Mutating a nanobody against a Nitrospira anti-sigma factor antagonist

The target is an anti-sigma factor antagonist from Nitrospira, or possibly one domain of it: MLTVEASPDGTTLTFKPVGRFDGKIYQEFQDAYQRSAEPTSHYMVDFGRIDYIDSSGLGMLLKLRERAGGSKTRVHLANCSSEIKKILRIANFHSLFTVA

The starting nanobody, numbered sequentially along its chain, is: QVQLVESGGGLVQAGGSLRLSCAASGSLSNIERMGWYRQAPGKQRELVAAIDSRGSTKYADSVKGRFTISRDNAKNTVYLQMNSLKPGDTAVYYCNLILRYTRYRQVYWGQGTQVTVSS

This is the structural model for those sequences.
Amino acid sequence: MLTVEASPDGTTLTFKPVGRFDGKIYQEFQDAYQRSAEPTSHYMVDFGRIDYIDSSGLGMLLKLRERAGGSKTRVHLANCSSEIKKILRIANFHSLFTVA
Amino acid sequence: QVQLVESGGGLVQAGGSLRLSCAASGSLSNIERMGWYRQAPGKQRELVAAIDSRGSTKYADSVKGRFTISRDNAKNTVYLQMNSLKPGDTAVYYCNLILRYTRYRQVYWGQGTQVTVSS
Repeated sequence: MLTVEASPDGTTLTFKPVGRFDGKIYQEFQDAYQRSAEPTSHYMVDFGRIDYIDSSGLGMLLKLRERAGGSKTRVHLANCSSEIKKILRIANFHSLFTVA
Repeated sequence: QVQLVESGGGLVQAGGSLRLSCAASGSLSNIERMGWYRQAPGKQRELVAAIDSRGSTKYADSVKGRFTISRDNAKNTVYLQMNSLKPGDTAVYYCNLILRYTRYRQVYWGQGTQVTVSS
């Protein structure tokens, strides 16, 4: 289940998926950041309730990075477990995203 | 694309009243819930009152009987009437809006309005 929060000033959009970050939520994820005509200044994906990510999930993050203009500093991957961080490191996502 | 405009906060003596308003504007479809949360310094944000699309209300125990939430559906505006205010009601009050889409929820928060109750 995906919940999406907008900051009060409209500059940050935070995705809060639960359980699996995979292709089953691809359309909902894409719809959420494409609902406005212009990209938001910053995007955050909160992995605090995520216990699984696969190649489709990694691809979804790359698409969000493209939406943000290819900037490492505009897409933050937050609250990653040690297992998720290992997967992101193996994929070299620390060079493409701000990981915490 | 969605904005929440809050008003009505301020300084009030204990026992007094305030009315908060929050007007939602923009691309509003399938409103699931509107409500008010509050956060005092050093505490977690907590639900104060909420009203859903069917008019069903929910209140924190600490405000029952003193606060009343209502909604003007035509204006997409939610109100919080706060009576018999106590110093313990001092907090920043945040408007909350939840829109339900088919498979996800979109959540918006207001910037908050300070309510200060002095004795």

All structures and effects here come from comparing computer predictions, and none has been measured.

The first candidate carries Y101D and R105Q in the binder's CDR3 loop. Y101 lies against R35 on a target helix, while R105 forms backbone hydrogen bonds with L2 and V4 on a target strand. Predicted affinity decreases sharply, and no reliable pose emerges. Aspartate could in principle pair with R35, but it lacks the broad ring of tyrosine, and either mutation may be responsible.

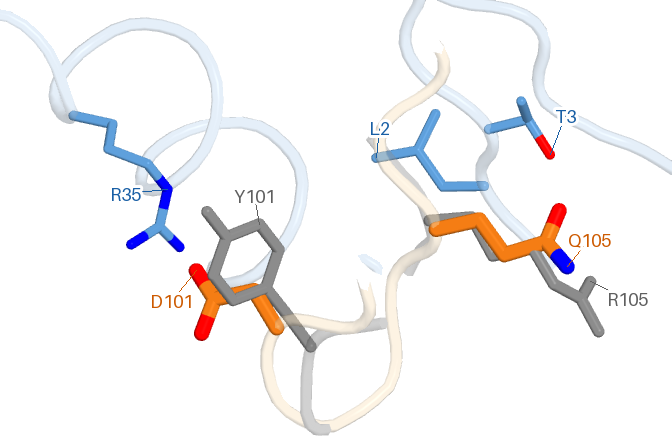
Y101D and R105Q, overlaid on the earlier pose near target L2, T3 and R35, with old side chains gray, new ones orange and target residues blue. These views use one predicted model apiece and draw its polar contacts as dashes; some don't hold up in repeat predictions, and the text doesn't count them.

Next come R100L and V107D. Binder R100 only grazes target M1, whereas V107 bonds through its backbone to target V4 and A6 and rests against E5. This candidate scores below the running best. L100 settles against M1, binder Y104 gains packing with target R35, and D107 keeps the backbone bonds. However, D107 puts a negative charge beside E5, and that repulsion plausibly outweighs the added packing.

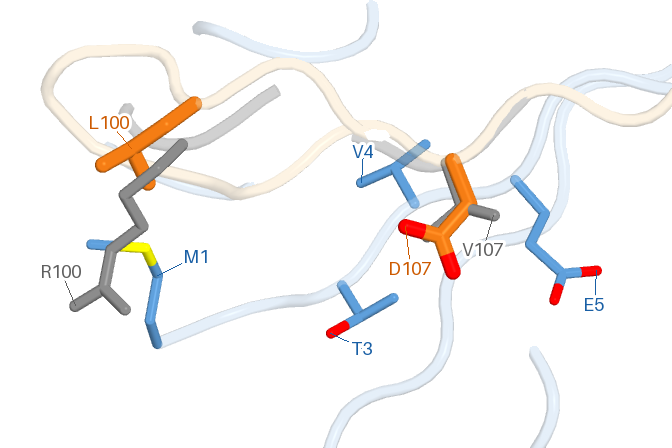
R100L and V107D with target M1, T3, V4 and E5.

Y101V and Y104F change two binder tyrosines together. Y101 contacts target R35, and Y104 reaches from strand to helix, touching target L2, V4, E28 and A32 and hydrogen bonding to R35. The pair comes out far behind in the prediction, with no dependable placement. Valine removes one ring and phenylalanine removes the other's hydroxyl, so both links to R35 may suffer.

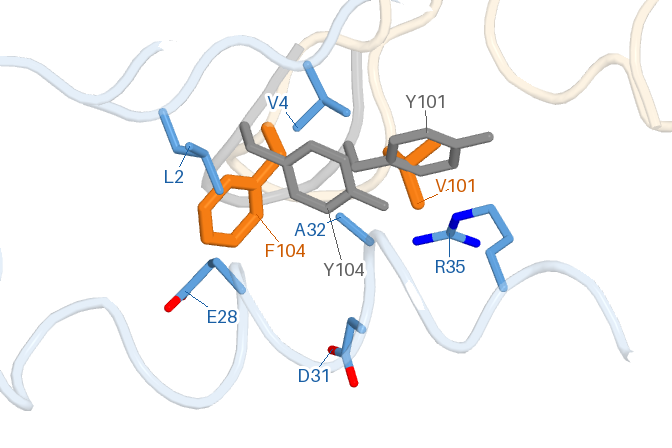
Y101V and Y104F, overlaid on the earlier pose near target L2, V4, E28, A32 and R35.

Another candidate combines Y104V, at the tyrosine spanning the target's strand and helix, with R105I, where the binder backbone pairs with target L2 and V4. Its predicted affinity is much lower. I105 preserves the pairing and touches target M1 and T3, and binder R103 gains a backbone bond to L2. V104, though, reaches only L2 and E28, and binder Q106 loses its hold on target V4. Valine seems too short to fill the space that tyrosine occupies.

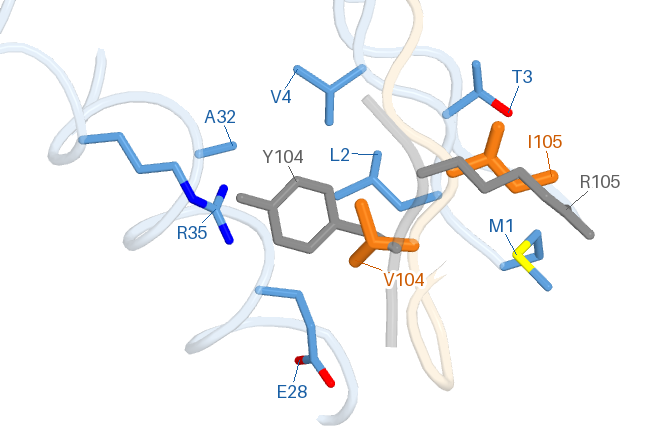
Y104V and R105I with target M1, L2, T3, V4, E28, A32 and R35.

Y101M and R105N replace the binder's ring against target R35 and its arginine alongside target L2 and V4. The result is a far poorer predicted binder that cannot be positioned with confidence. Flexible methionine may be a poor substitute for a flat ring, and asparagine is both uncharged and less suited to strands than arginine.

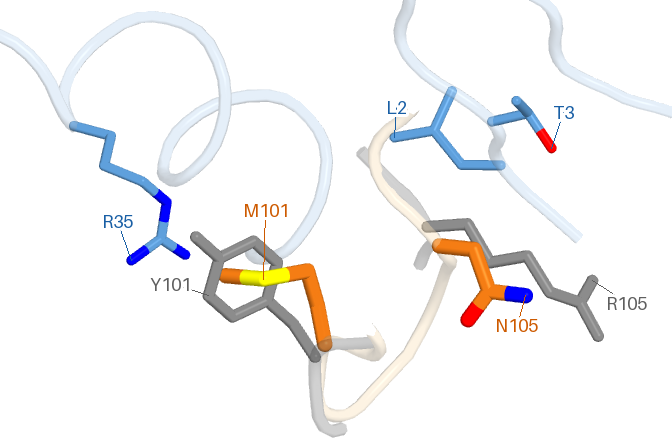
Y101M and R105N, overlaid on the earlier pose near target L2, T3 and R35.

With Y104R and V107H, the mutations fall on the binder tyrosine that bonds to target R35 and the valine beside target E5. Predicted affinity decreases steeply, and the binding arrangement is uncertain. An arginine at 104 would bring like charge toward R35 and a polar tip toward nonpolar L2 and V4, although the histidine may also contribute.

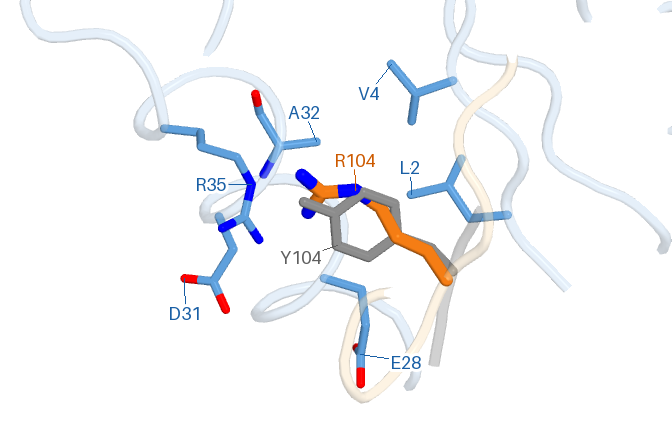
Y104R, overlaid on the earlier pose near target L2, V4, E28, D31, A32 and R35.

Y101F removes just the hydroxyl from the binder ring against target R35, and its partner R105A trims the side chain where the backbone meets target L2 and V4. The candidate scores far below the running best and has no trustworthy pose. Since the ring survives, the hydroxyl at 101, the long basic side chain at 105, or both appear to matter.

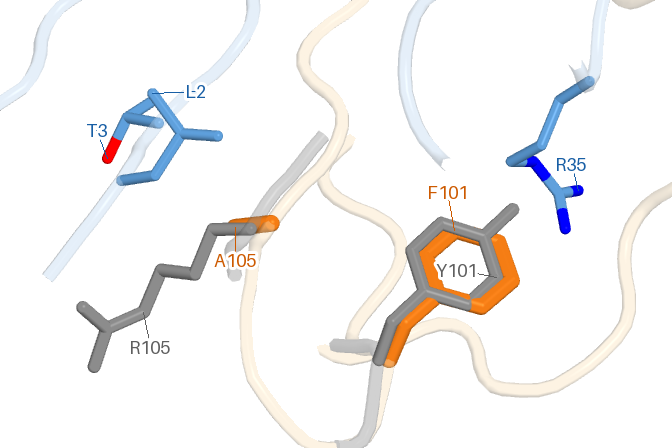
Y101F and R105A with target L2, T3 and R35.

The next pairing is R103K with R105Y. Binder R103 leans on target E28 and forms a salt bridge with it, while R105 follows the target strand. Predicted affinity is far lower, with no convincing complex. Lysine retains the charge at 103, so suspicion falls more on the bulky, neutral ring at 105, though neither is tested alone.

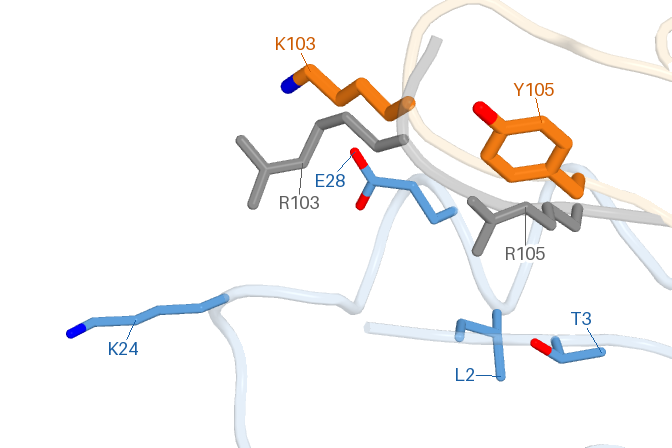
R103K and R105Y, overlaid on the earlier pose near target L2, T3, K24 and E28.

R105F and Q106T alter neighbors along the binder's pairing strand. R105 bonds to the backbone of target L2 and V4, and Q106 both touches V4 and hydrogen bonds to its backbone. This candidate also comes out well behind in the prediction, its pose unresolved. A ring may again be unsuitable at 105, and threonine may be too short to cover V4.

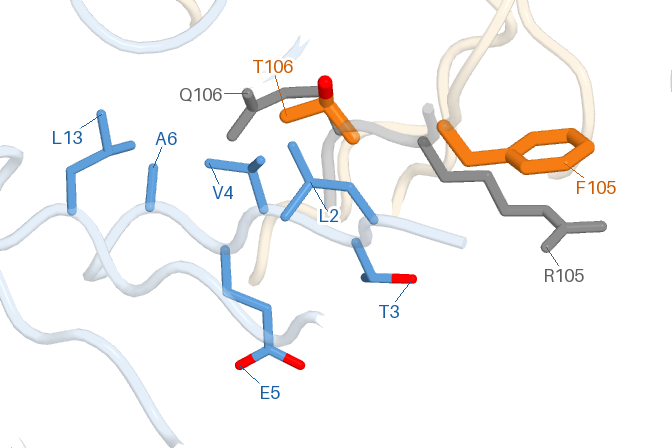
R105F and Q106T, overlaid on the earlier pose near target L2, T3, V4, E5, A6 and L13.

In R103G with Y104L, the binder exchanges the arginine paired with target E28 and the tyrosine lying between the target's strand and helix. A large decrease in predicted affinity follows, and no pose is credible. Glycine cannot form the salt bridge and leucine cannot hydrogen bond to target R35, but this candidate does not separate the two losses.

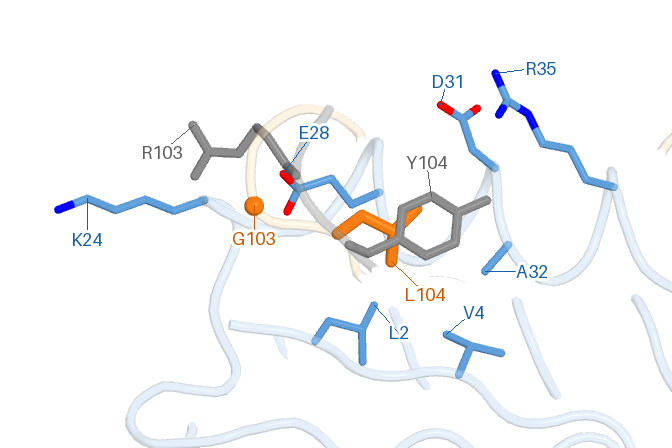
R103G and Y104L with target L2, V4, E28, D31, A32 and R35.

R103L and Y104D revisit those binder positions, which contact target E28 and the surface from L2 to R35. The candidate is a much poorer predicted binder, again without a reliable placement. Aspartate at 104 would trade a large ring for a small negative group near target E28 and D31, probably an unfavorable exchange.

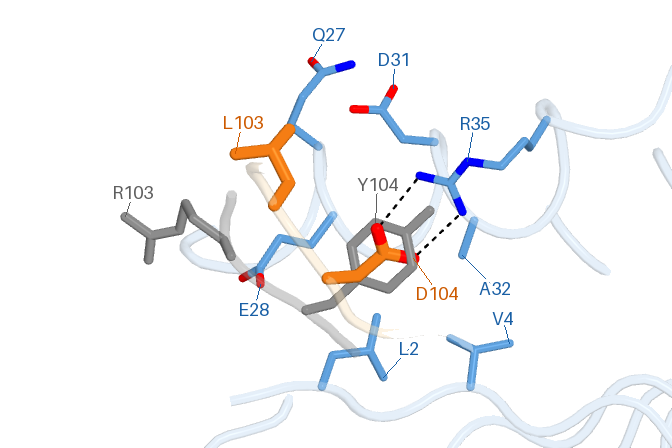
R103L and Y104D with target L2, V4, E28, D31, A32 and R35.

Y101I is then combined with Y108W, changing the binder rings against target R35 and A6, respectively. Together they score far below the running best, and the model cannot place them confidently. Branched isoleucine may fit R35 poorly, or tryptophan may crowd A6, but there are no dependable contacts to decide the matter.

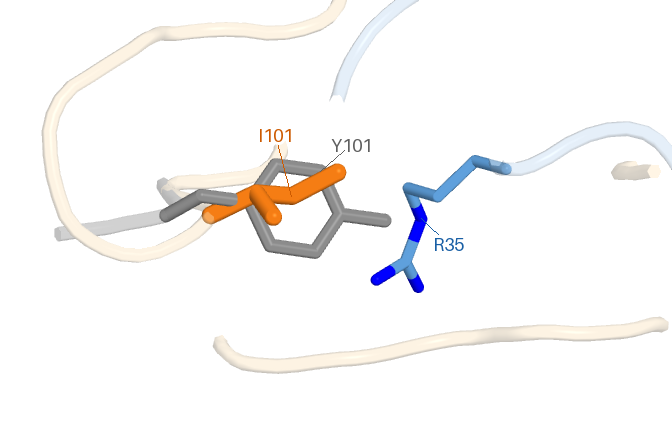
Y101I with target R35.

R100Y and Y101S affect the binder's slight contact with target M1 and its packing against target R35. Predicted affinity is much lower. Neither new residue touches the target consistently, and binder Q106 leaves target V4 to hydrogen bond with R35. A tyrosine one position earlier apparently cannot stand in for Y101, and the shift at Q106 suggests a wider disturbance of the loop.

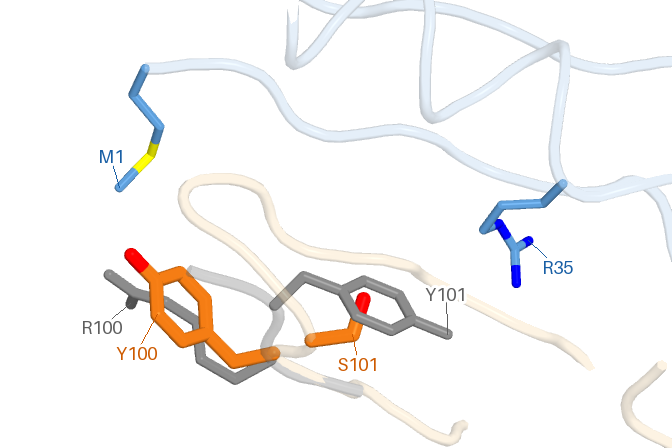
R100Y and Y101S with target M1 and R35.

R103G is now paired with R105K, at the binder's salt bridge to target E28 and its backbone link to target L2 and V4. Predicted affinity increases, and this candidate becomes the running best with both mutations. G103 only brushes L2 and E28, K105 maintains the backbone bonds, and binder Y104 gains a hydrogen bond to target D31. Glycine's flexibility may let the tyrosine settle more favorably, although the gain belongs to the pair. The salt bridge appears dispensable, which points to Y104L as the likelier problem in the earlier glycine candidate.

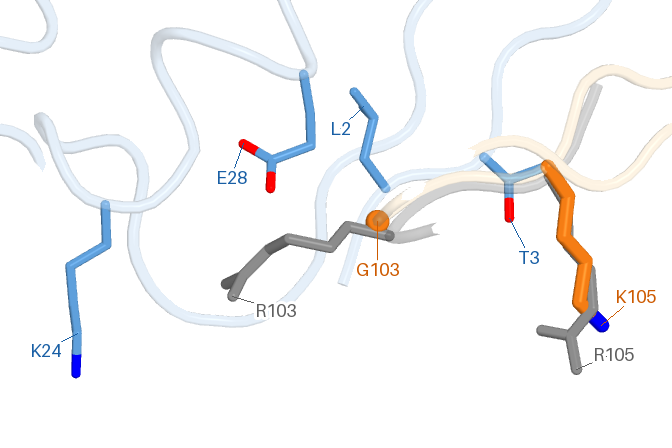
R103G and R105K with target L2, T3, K24 and E28.

On this background, G103L and Y104S replace the binder glycine near target L2 and E28 and the tyrosine that now bonds to both target D31 and R35. The candidate comes out far behind in the prediction. L103 makes backbone bonds to L2 and E28, and S104 touches both and bonds to E28, but it reaches none of V4, D31, A32 and R35. Binder Q106 also loses its bond to target V4, and framework Q111 its contact with target P8. The new polar contacts probably cannot compensate for the missing ring.

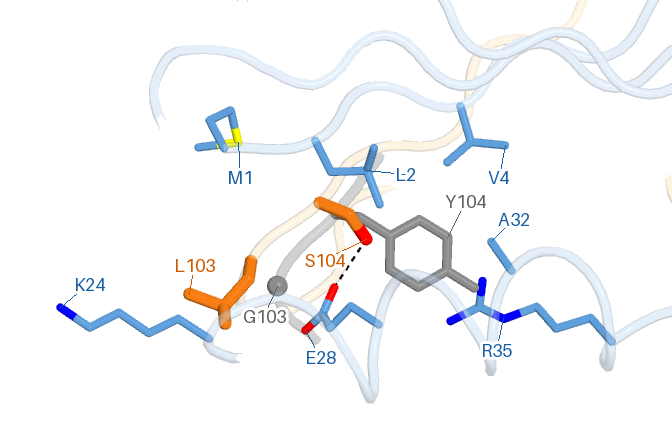
G103L and Y104S with target L2, V4, E28, A32 and R35.

K105R restores the binder's original arginine opposite target L2 and V4, while Q106M replaces the glutamine that touches V4 and bonds to its backbone. The candidate scores above the running best, and both mutations are kept. R105 adds a hydrogen bond to target T3, and G103 gains a backbone bond to target L2. M106 gives up glutamine's hydrogen bond but still packs against V4, which binder Y104 no longer touches. Methionine plausibly suits this nonpolar spot, and the backbone pairing is extended, though neither mutation's share is isolated.

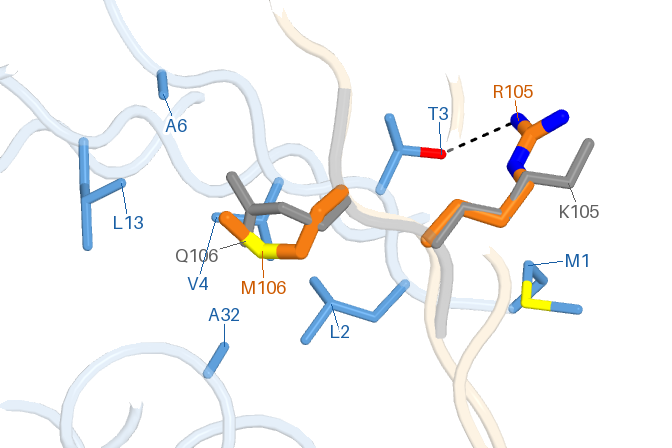
K105R and Q106M with target M1, L2, T3, V4, A6, L13 and A32.

This is the best design overall. It differs from the start only by R103G and Q106M, has a confidently modelled interface, and its predicted affinity is far higher. Its sequence is: QVQLVESGGGLVQAGGSLRLSCAASGSLSNIERMGWYRQAPGKQRELVAAIDSRGSTKYADSVKGRFTISRDNAKNTVYLQMNSLKPGDTAVYYCNLILRYTGYRMVYWGQGTQVTVSS

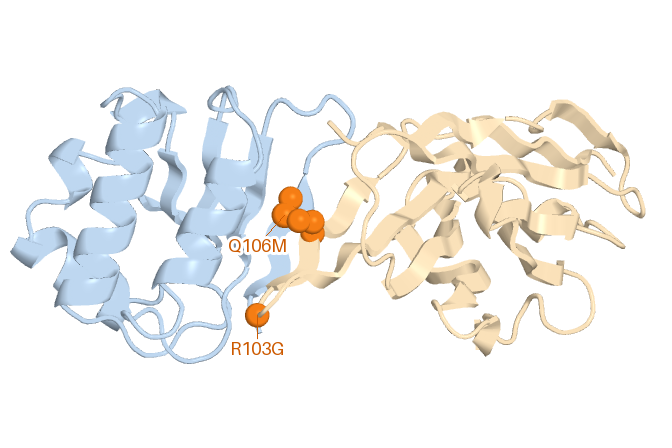
The final complex, with the target pale blue, the binder pale orange and side chains that differ from the start as orange spheres.

The predictions favor a CDR3 that pairs with the target's N-terminal strand, with binder positions 103, 105 and 107 making backbone bonds to target L2, V4 and A6. They also favor tyrosine at both 101 and 104. Y101 packs and hydrogen bonds against target R35, while Y104 covers target L2, E28, D31 and A32 and bonds to D31 and R35. Every candidate replacing either tyrosine falls far behind, though always alongside a second mutation.

Around these residues, the predictions favor glycine at binder 103, a long basic side chain at 105 and methionine at 106 against target V4. The interface is completed by binder R100 against target M1, Y108 against target A6, and V107 and framework W109 against target E5, to which W109 also hydrogen bonds. The changes to avoid, on this computed evidence, are loss of either central tyrosine, neutral residues at 105 and, more tentatively, a negative charge at 107 beside target E5.